Side-chain swaps in a nanobody against a PqqD family protein

A tyrosine sat on a helix of the target, a PqqD family protein from an Acidobacteriota bacterium, in a site that mixed nonpolar side chains with arginines and acidic residues. The binder was a nanobody of 114 residues. All structures and binding effects described here came from computer prediction, and none was measured at the bench.

Target sequence: MKRKRNFLAMTPLRARDWNVGEDGRVRVLVPRYGSHRFGRWLAARVDRGPIRVRLDQTGSLVWKACDGTRNVAQIAEQVAPDLQAGSDEIHDRMSTYFRELEVSRFIRWQ

Starting nanobody: QVQLVESGGGLVQAEGSLRLSCLVSGDVLKLLDMGWYRQAPGKQREFVARIDGLGSTKYADSVRGRFTISKDNSKKTLYLQMGSLQPEDTAVYYCRLDLEDDYWGQGTQVTVSS

Modelled complex:
């Protein structure tokens, strides 16, 4: 079975809140939690709001493209110039990256 | 709830090698830009190396060709392999997650003797 081709035809949709900073880079917002932190977030550090995961320029382009209208193959073509790598390497990197996005619940599949 | 723990620093002779490690706790390591910075006494903290979530790397000119950044997502660890060390590389080295909330480790001292 050609798993890369099946995966490449899947369409990702963002599943987290996010915003774009003045530098053009995406911040994905992740809720803070952790029981040991309540005893110590006390005051010192905790009320900064959600964790803001700042993506680099290429990651930001990938994230913006995850709008439910493009499959993984189309997203890879869109960002390929920024990665300066061969097609097979780009697809391998995308597979790894999207698995991490899915595991982290940053995206869901349509 | 992200924590960073650096290790691997120490005293080494010029032209020697060290491998720094940064253990990251938390669920987001795999997607983050991660990097190493260093600060020599009396100087500002400076960029050393960065690796992004897609695996691309960048190095400061002063370390290009001598240092290699890598990460192992299964071990939740960021590495810096430092070769051909010079006295000018003496500094406290910090692991950083590129988050809006500046997440830094405690630092590990690297001292290169002549």

Residues are numbered sequentially along each chain, not by an antibody scheme. Every swap was made in the binder, whose recognition loops are CDR1, CDR2 and CDR3. Each design was built from and compared with the best so far, called the parent. The first parent could not be placed reliably on the target.

Design 1. Arg96Tyr changed a CDR3 residue with no established contacts. The swap left the binder's predicted hold on the target about as it was. The tyrosine found no lasting partner, and the parent was kept.

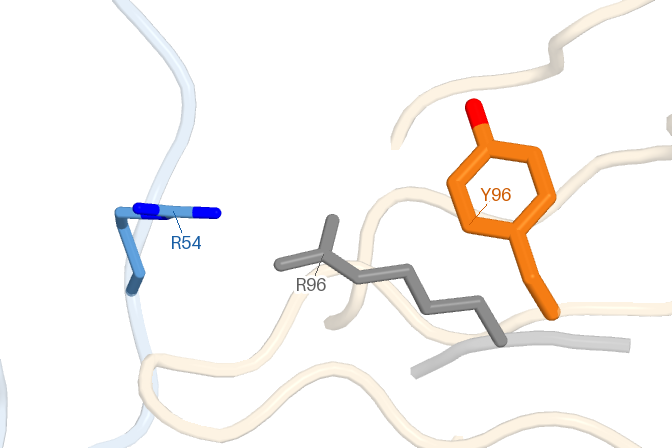
Arg96Tyr near target Arg54, with the old side chain gray, the new one orange and the target blue, as in all the close-ups. The close-ups each come from a single predicted structure, whose polar contacts are dashed; the discussion ignores those that don't recur across predictions.

Design 2. Gly53Arg in CDR2 and Leu99Tyr in CDR3 enlarged two residues whose partners were unknown. With these swaps, predicted affinity slipped. The binder still had no reliable placement, so contacts could not explain the loss.

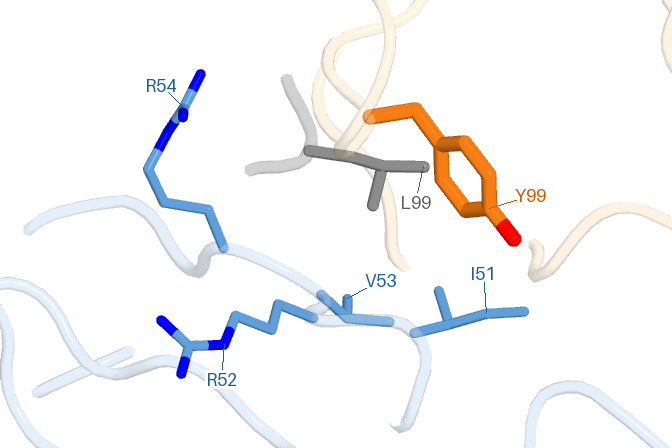
Leu99Tyr beside target Ile51, Arg52, Val53 and Arg54.

Design 3. Leu31Met in CDR1 and Leu99His in CDR3 replaced two leucines, neither with defined contacts. The pair probably made no difference to predicted binding. With a flexible methionine and a polar histidine, the binder's position remained uncertain.

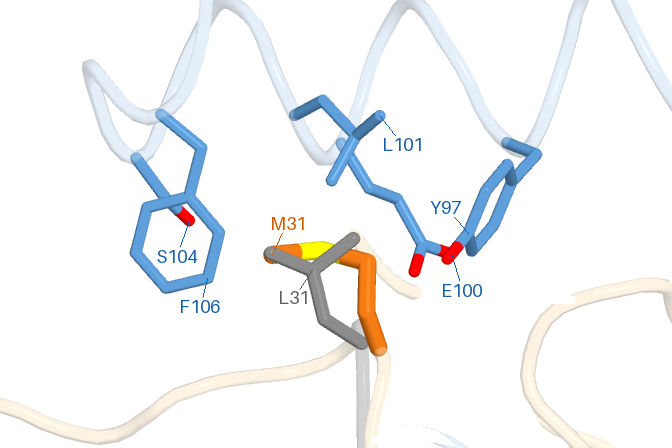
Leu31Met among target Tyr97, Glu100, Leu101, Ser104 and Phe106.

Design 4. Leu54Thr and Ser56Lys altered CDR2, which had no known partners. They left the modelled hold looser than the parent's. The loop had lost nonpolar surface and gained a charge, but no dependable structure showed which mattered.

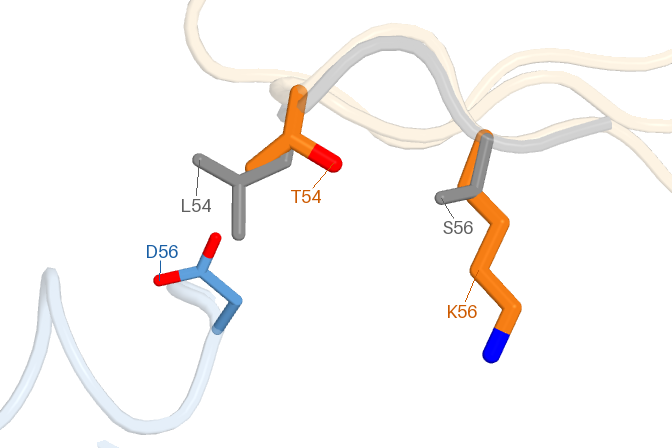
Leu54Thr and Ser56Lys near target Asp56, with the old binder laid onto the new pose.

Design 5. Leu31Phe in CDR1 and Gly55Gln in CDR2 also replaced residues without established contacts. Predicted affinity climbed, and this design became the parent. The binder now took a definite position, with Phe31 against target Tyr97, Glu100, Leu101, Ser104 and Phe106, while Gln55 only grazed target Arg93. An aromatic ring plausibly suited this largely nonpolar patch, although neither swap was tested alone.

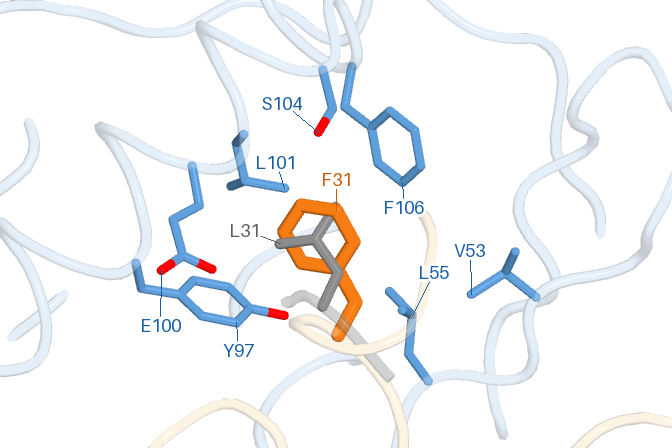
Leu31Phe among target Val53, Leu55, Tyr97, Glu100, Leu101, Ser104 and Phe106.

Design 6. Leu99Lys and Glu100Leu changed CDR3. Binder Leu99 had brushed the target strand from Arg52 to Arg54, while binder Glu100 had lain against target Arg52 and formed salt bridges with target Arg27 and Arg54. The swaps were predicted to impair binding severely, and the binder lost its defined position. Removing an acid and adding a base beside several arginines probably turned attraction into repulsion.

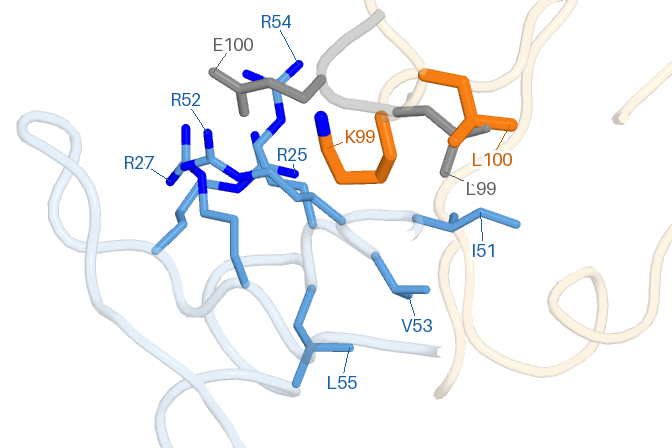
Glu100Leu and Leu99Lys laid onto the parent's pose, near target Arg25, Arg27, Arg52 and Arg54.

Design 7. Val28Leu lengthened a CDR1 residue that had rested on target Val53, and Leu54Ser shortened one nestled among target Thr58, Leu83, Met94 and Tyr97. The computed hold loosened, and no trustworthy placement remained. A small polar serine would fill the leucine's hydrophobic pocket poorly, though the swap at 28 may have contributed.

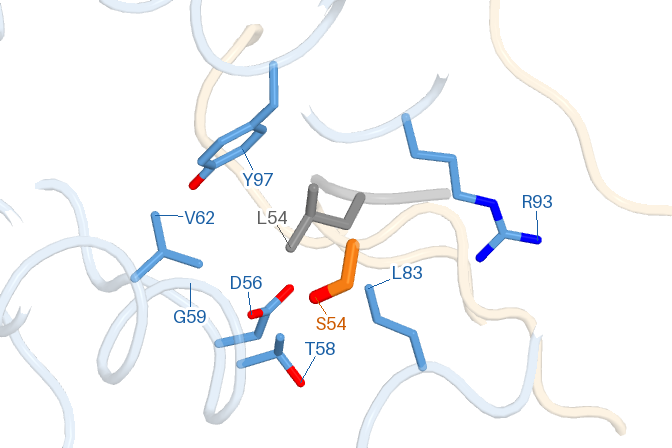
Leu54Ser laid onto the parent's pose, near target Thr58, Leu83 and Tyr97.

Design 8. Gly53Arg was paired with Asp98Tyr in CDR3. The glycine's backbone had hydrogen-bonded to target Asp56, and the aspartate had formed salt bridges with target Arg25 and Arg54. Predicted affinity fell sharply, and the binding position became uncertain. Tyrosine could not replace the charge pairing, and arginine may have crowded the close approach that glycine allowed.

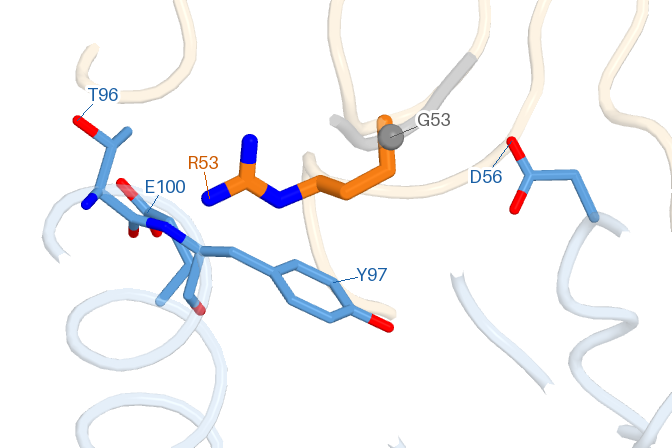
Gly53Arg near target Asp56, Thr96, Tyr97 and Glu100.

Design 9. Lys30Arg replaced a CDR1 lysine that had touched target Glu100 and hydrogen-bonded to target Ser104. Asp52Tyr removed a CDR2 acid lying against the like-charged target Asp56. Together they made no appreciable difference to modelled binding. Arg30 formed a salt bridge with target Glu100 and met target Val103, while Tyr52 scarcely reached Asp56. Gains and losses may have cancelled, and the parent stayed.

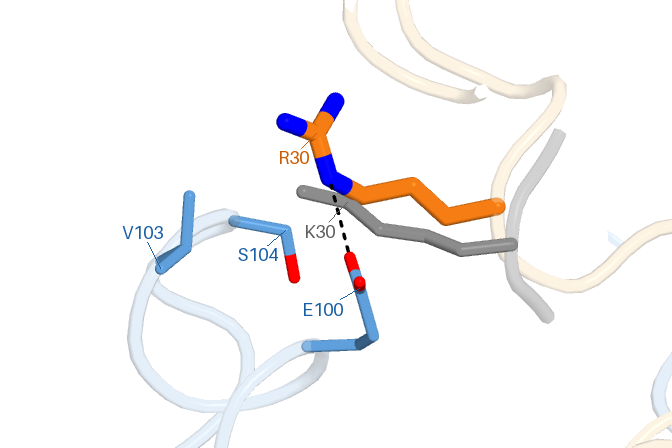
Lys30Arg beside target Glu100, Val103 and Ser104.

Design 10. Phe31His and Leu54Val changed the two binder residues that had packed around target Tyr97. They left the predicted hold far looser, with no settled position. Histidine is more polar than phenylalanine and valine is shorter than leucine, so both hydrophobic contacts were probably weakened at once.

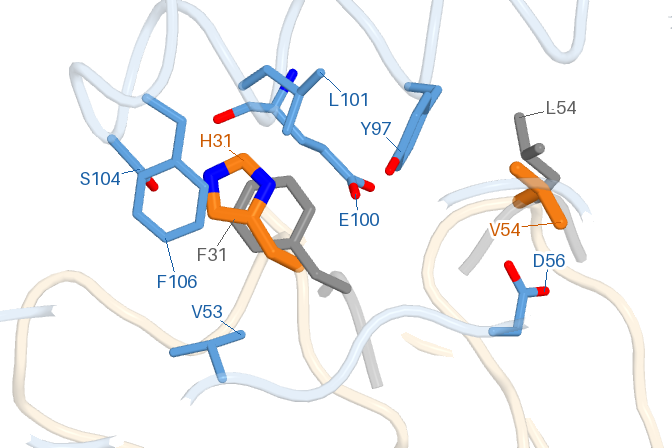
Phe31His and Leu54Val near target Asp56, Tyr97, Leu101 and Phe106.

Design 11. Val28Ile and Gly53Phe enlarged residues that had contacted target Val53 and Asp56, respectively. Expected affinity slipped, and the new contacts could not be assigned. As with arginine earlier, a bulky side chain at binder position 53 may have kept the CDR2 backbone away from the target.

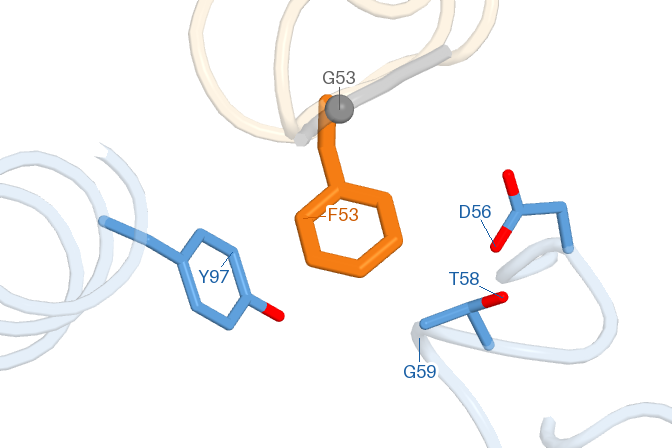
Gly53Phe near target Asp56, Thr58, Gly59 and Tyr97.

Design 12. Ser56Val replaced a CDR2 serine that had hydrogen-bonded to target Arg93. The swap probably had no real effect on predicted binding. Valine leaned on target Leu83 instead, apparently trading a polar contact for a nonpolar one of similar worth. It was not carried forward.

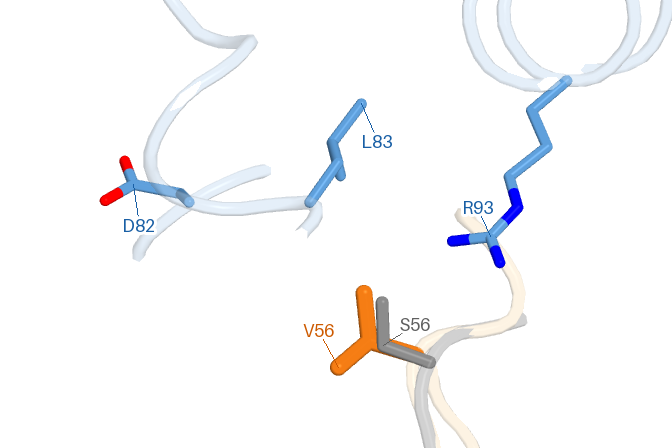
Ser56Val beside target Asp82, Leu83 and Arg93.

Design 13. Leu32Trp enlarged a CDR1 residue that had only skimmed target Val53 and Arg54. It left the modelled hold much like the parent's. Tryptophan made no consistent contact, although binder Leu99 now settled on target Val53. The added bulk seemingly contributed little to the interface and was not kept.

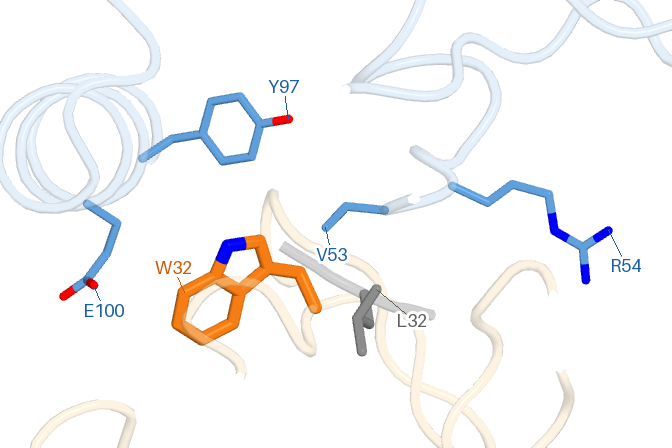
Leu32Trp with target Val53, Arg54, Tyr97 and Glu100.

Design 14. Lys30Arg returned, this time with Leu54Glu. The lysine had contacted target Glu100 and Ser104, and the leucine had occupied the pocket by target Leu83 and Met94. Computed affinity dropped, and the binder could no longer be placed with confidence. Since Arg30 had been tolerated in design 9, the likelier cause was the cost of burying a charge in nonpolar surroundings.

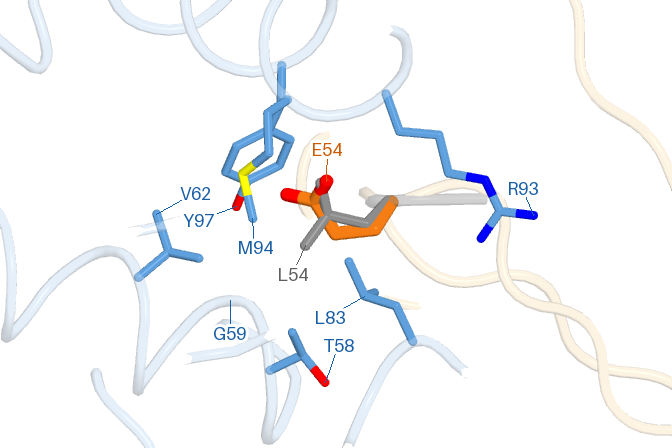
Leu54Glu laid onto the parent's pose, among target Thr58, Leu83, Met94 and Tyr97.

Design 15. Leu54Arg and Asp98Pro replaced the same pocket leucine and the acid that had paired with target Arg25 and Arg54. They were predicted to impair binding greatly, and no clear arrangement emerged. Arginine probably suited the pocket no better than glutamate, while proline removed a charge and may have distorted CDR3.

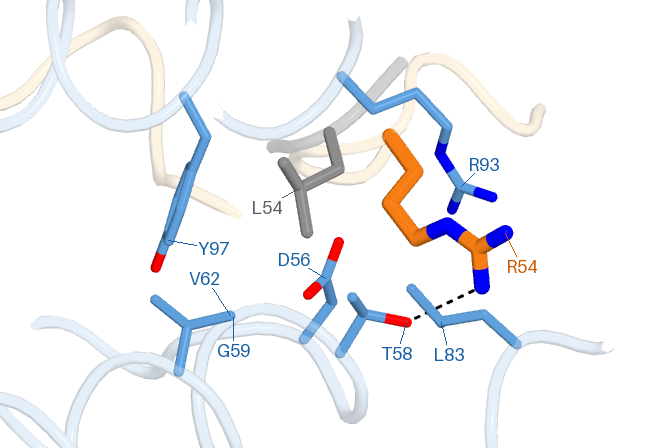
Leu54Arg near target Asp56, Thr58, Leu83, Arg93 and Tyr97.

Design 16. Gly53Asp changed the glycine bonded to target Asp56, and Leu99Ile changed the leucine lightly touching the target strand around Val53. The expected hold became far looser, and the binder's position was unresolved. Repulsion between the two aspartates was a plausible cause, on top of crowding, but the branched isoleucine could not be excluded.

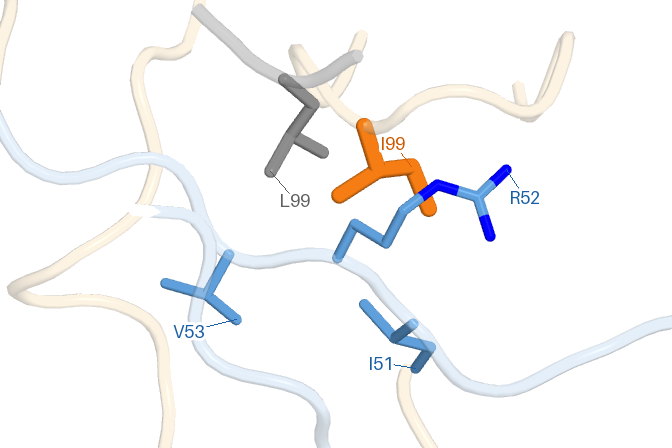
Leu99Ile beside target Ile51, Arg52 and Val53.

Design 17. Asp101Asn and Tyr103Lys altered two CDR3 residues that had made glancing contact with target Arg32 and Arg48. Predicted affinity was preserved, and the parent stayed. Neither new residue engaged the target steadily. Binder Val28 gained a contact with target Val30, while the links from binder Lys30 to target Ser104 and from binder Glu100 to target Arg27 disappeared, suggesting that both were dispensable.

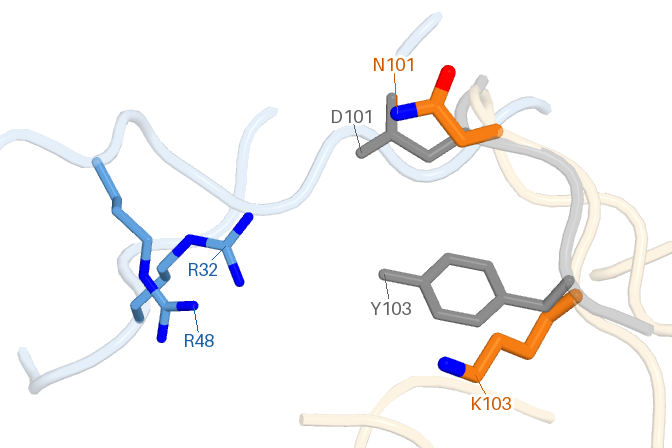
Asp101Asn and Tyr103Lys near target Arg32 and Arg48.

Design 18. Asp101Glu added one methylene to the acid that had grazed target Arg32 and Arg48. This lone swap greatly improved predicted binding, and the design became the parent. Glu101 itself only brushed target Arg54, which did not explain the gain. Elsewhere, binder Leu29, Gln55 and Leu99 settled against target Phe106, Arg93 and Val53, respectively. Binder Val28 left target Val53, and binder Lys30 and Phe31 left target Ser104. The longer acid may have acted indirectly, by reseating the loops.

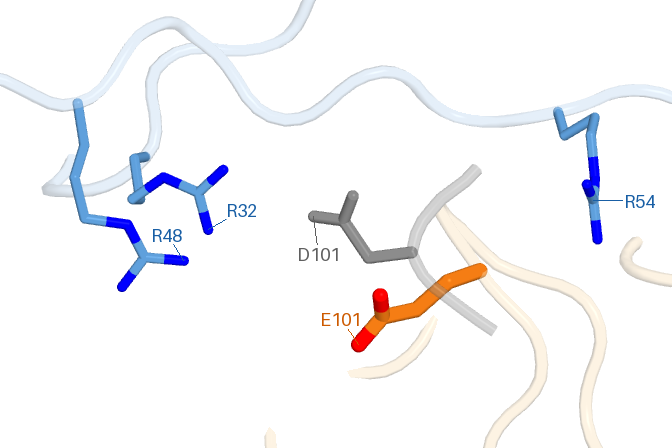
Asp101Glu near target Arg32, Arg48 and Arg54.

Design 19. Val28His and Lys30Gly changed CDR1, where the valine no longer had a steady partner and the lysine had rested on target Glu100. They left the predicted hold tighter, and both were kept. His28 made no lasting contact, and Gly30 hardly reached target Glu100, but binder framework residue Asn73 now packed against that glutamate. Binder Leu29 lost its contact with target Phe106. Removing the lysine may have made room for Asn73, though the two swaps were not separated.

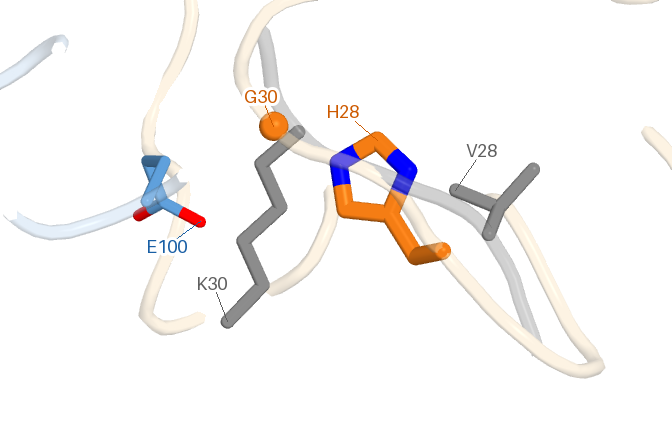
Lys30Gly and Val28His near target Glu100.

Design 19 was the best overall, carrying Val28His, Lys30Gly, Leu31Phe, Gly55Gln and Asp101Glu. It was predicted to bind far better than the starting nanobody, through a confidently modelled interface.

Final nanobody: QVQLVESGGGLVQAEGSLRLSCLVSGDHLGFLDMGWYRQAPGKQREFVARIDGLQSTKYADSVRGRFTISKDNSKKTLYLQMGSLQPEDTAVYYCRLDLEEDYWGQGTQVTVSS

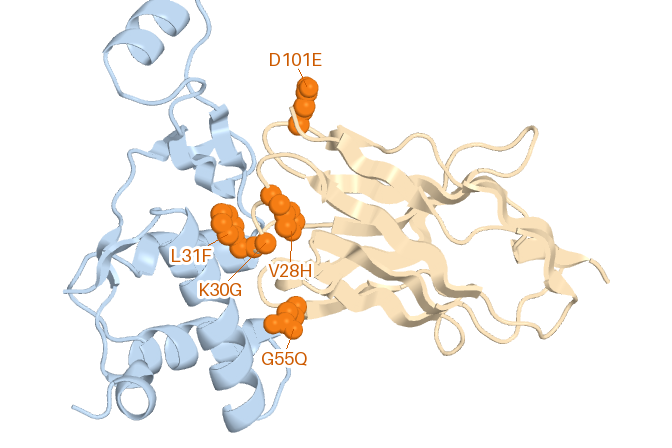
The final complex, with the target pale blue, the binder pale orange and the side chains that differ from the start as orange spheres.

The predictions favored a binder that set two hydrophobic side chains around target Tyr97. An aromatic Phe31 also met target Leu55, Leu101 and Phe106, and Leu54 fitted among target Thr58, Leu83 and Met94. Beside the leucine, Gly53 offered its backbone to target Asp56. Every design that replaced binder Gly53 or Leu54 fared worse, although each carried a second swap. At the edges, binder Gln55 and Ser56 met target Arg93, and binder Asn73 hydrogen-bonded to target Glu100.

The predictions also favored an acidic CDR3 facing the target's arginines. In the final model, binder Asp98 paired with target Arg25 and Arg54, binder Glu100 with target Arg32, and binder Asp102 with target Arg54, whose backbone also bonded to that of binder Leu99. Glutamate was strongly preferred to aspartate at binder position 101, despite little direct contact.

On this computed evidence, the binder swaps to avoid were bulk or charge at 53, a shorter or charged side chain at 54, a polar ring at 31, and loss of the acids at 98 and 100. Positions 30, 32 and 56 appeared more forgiving.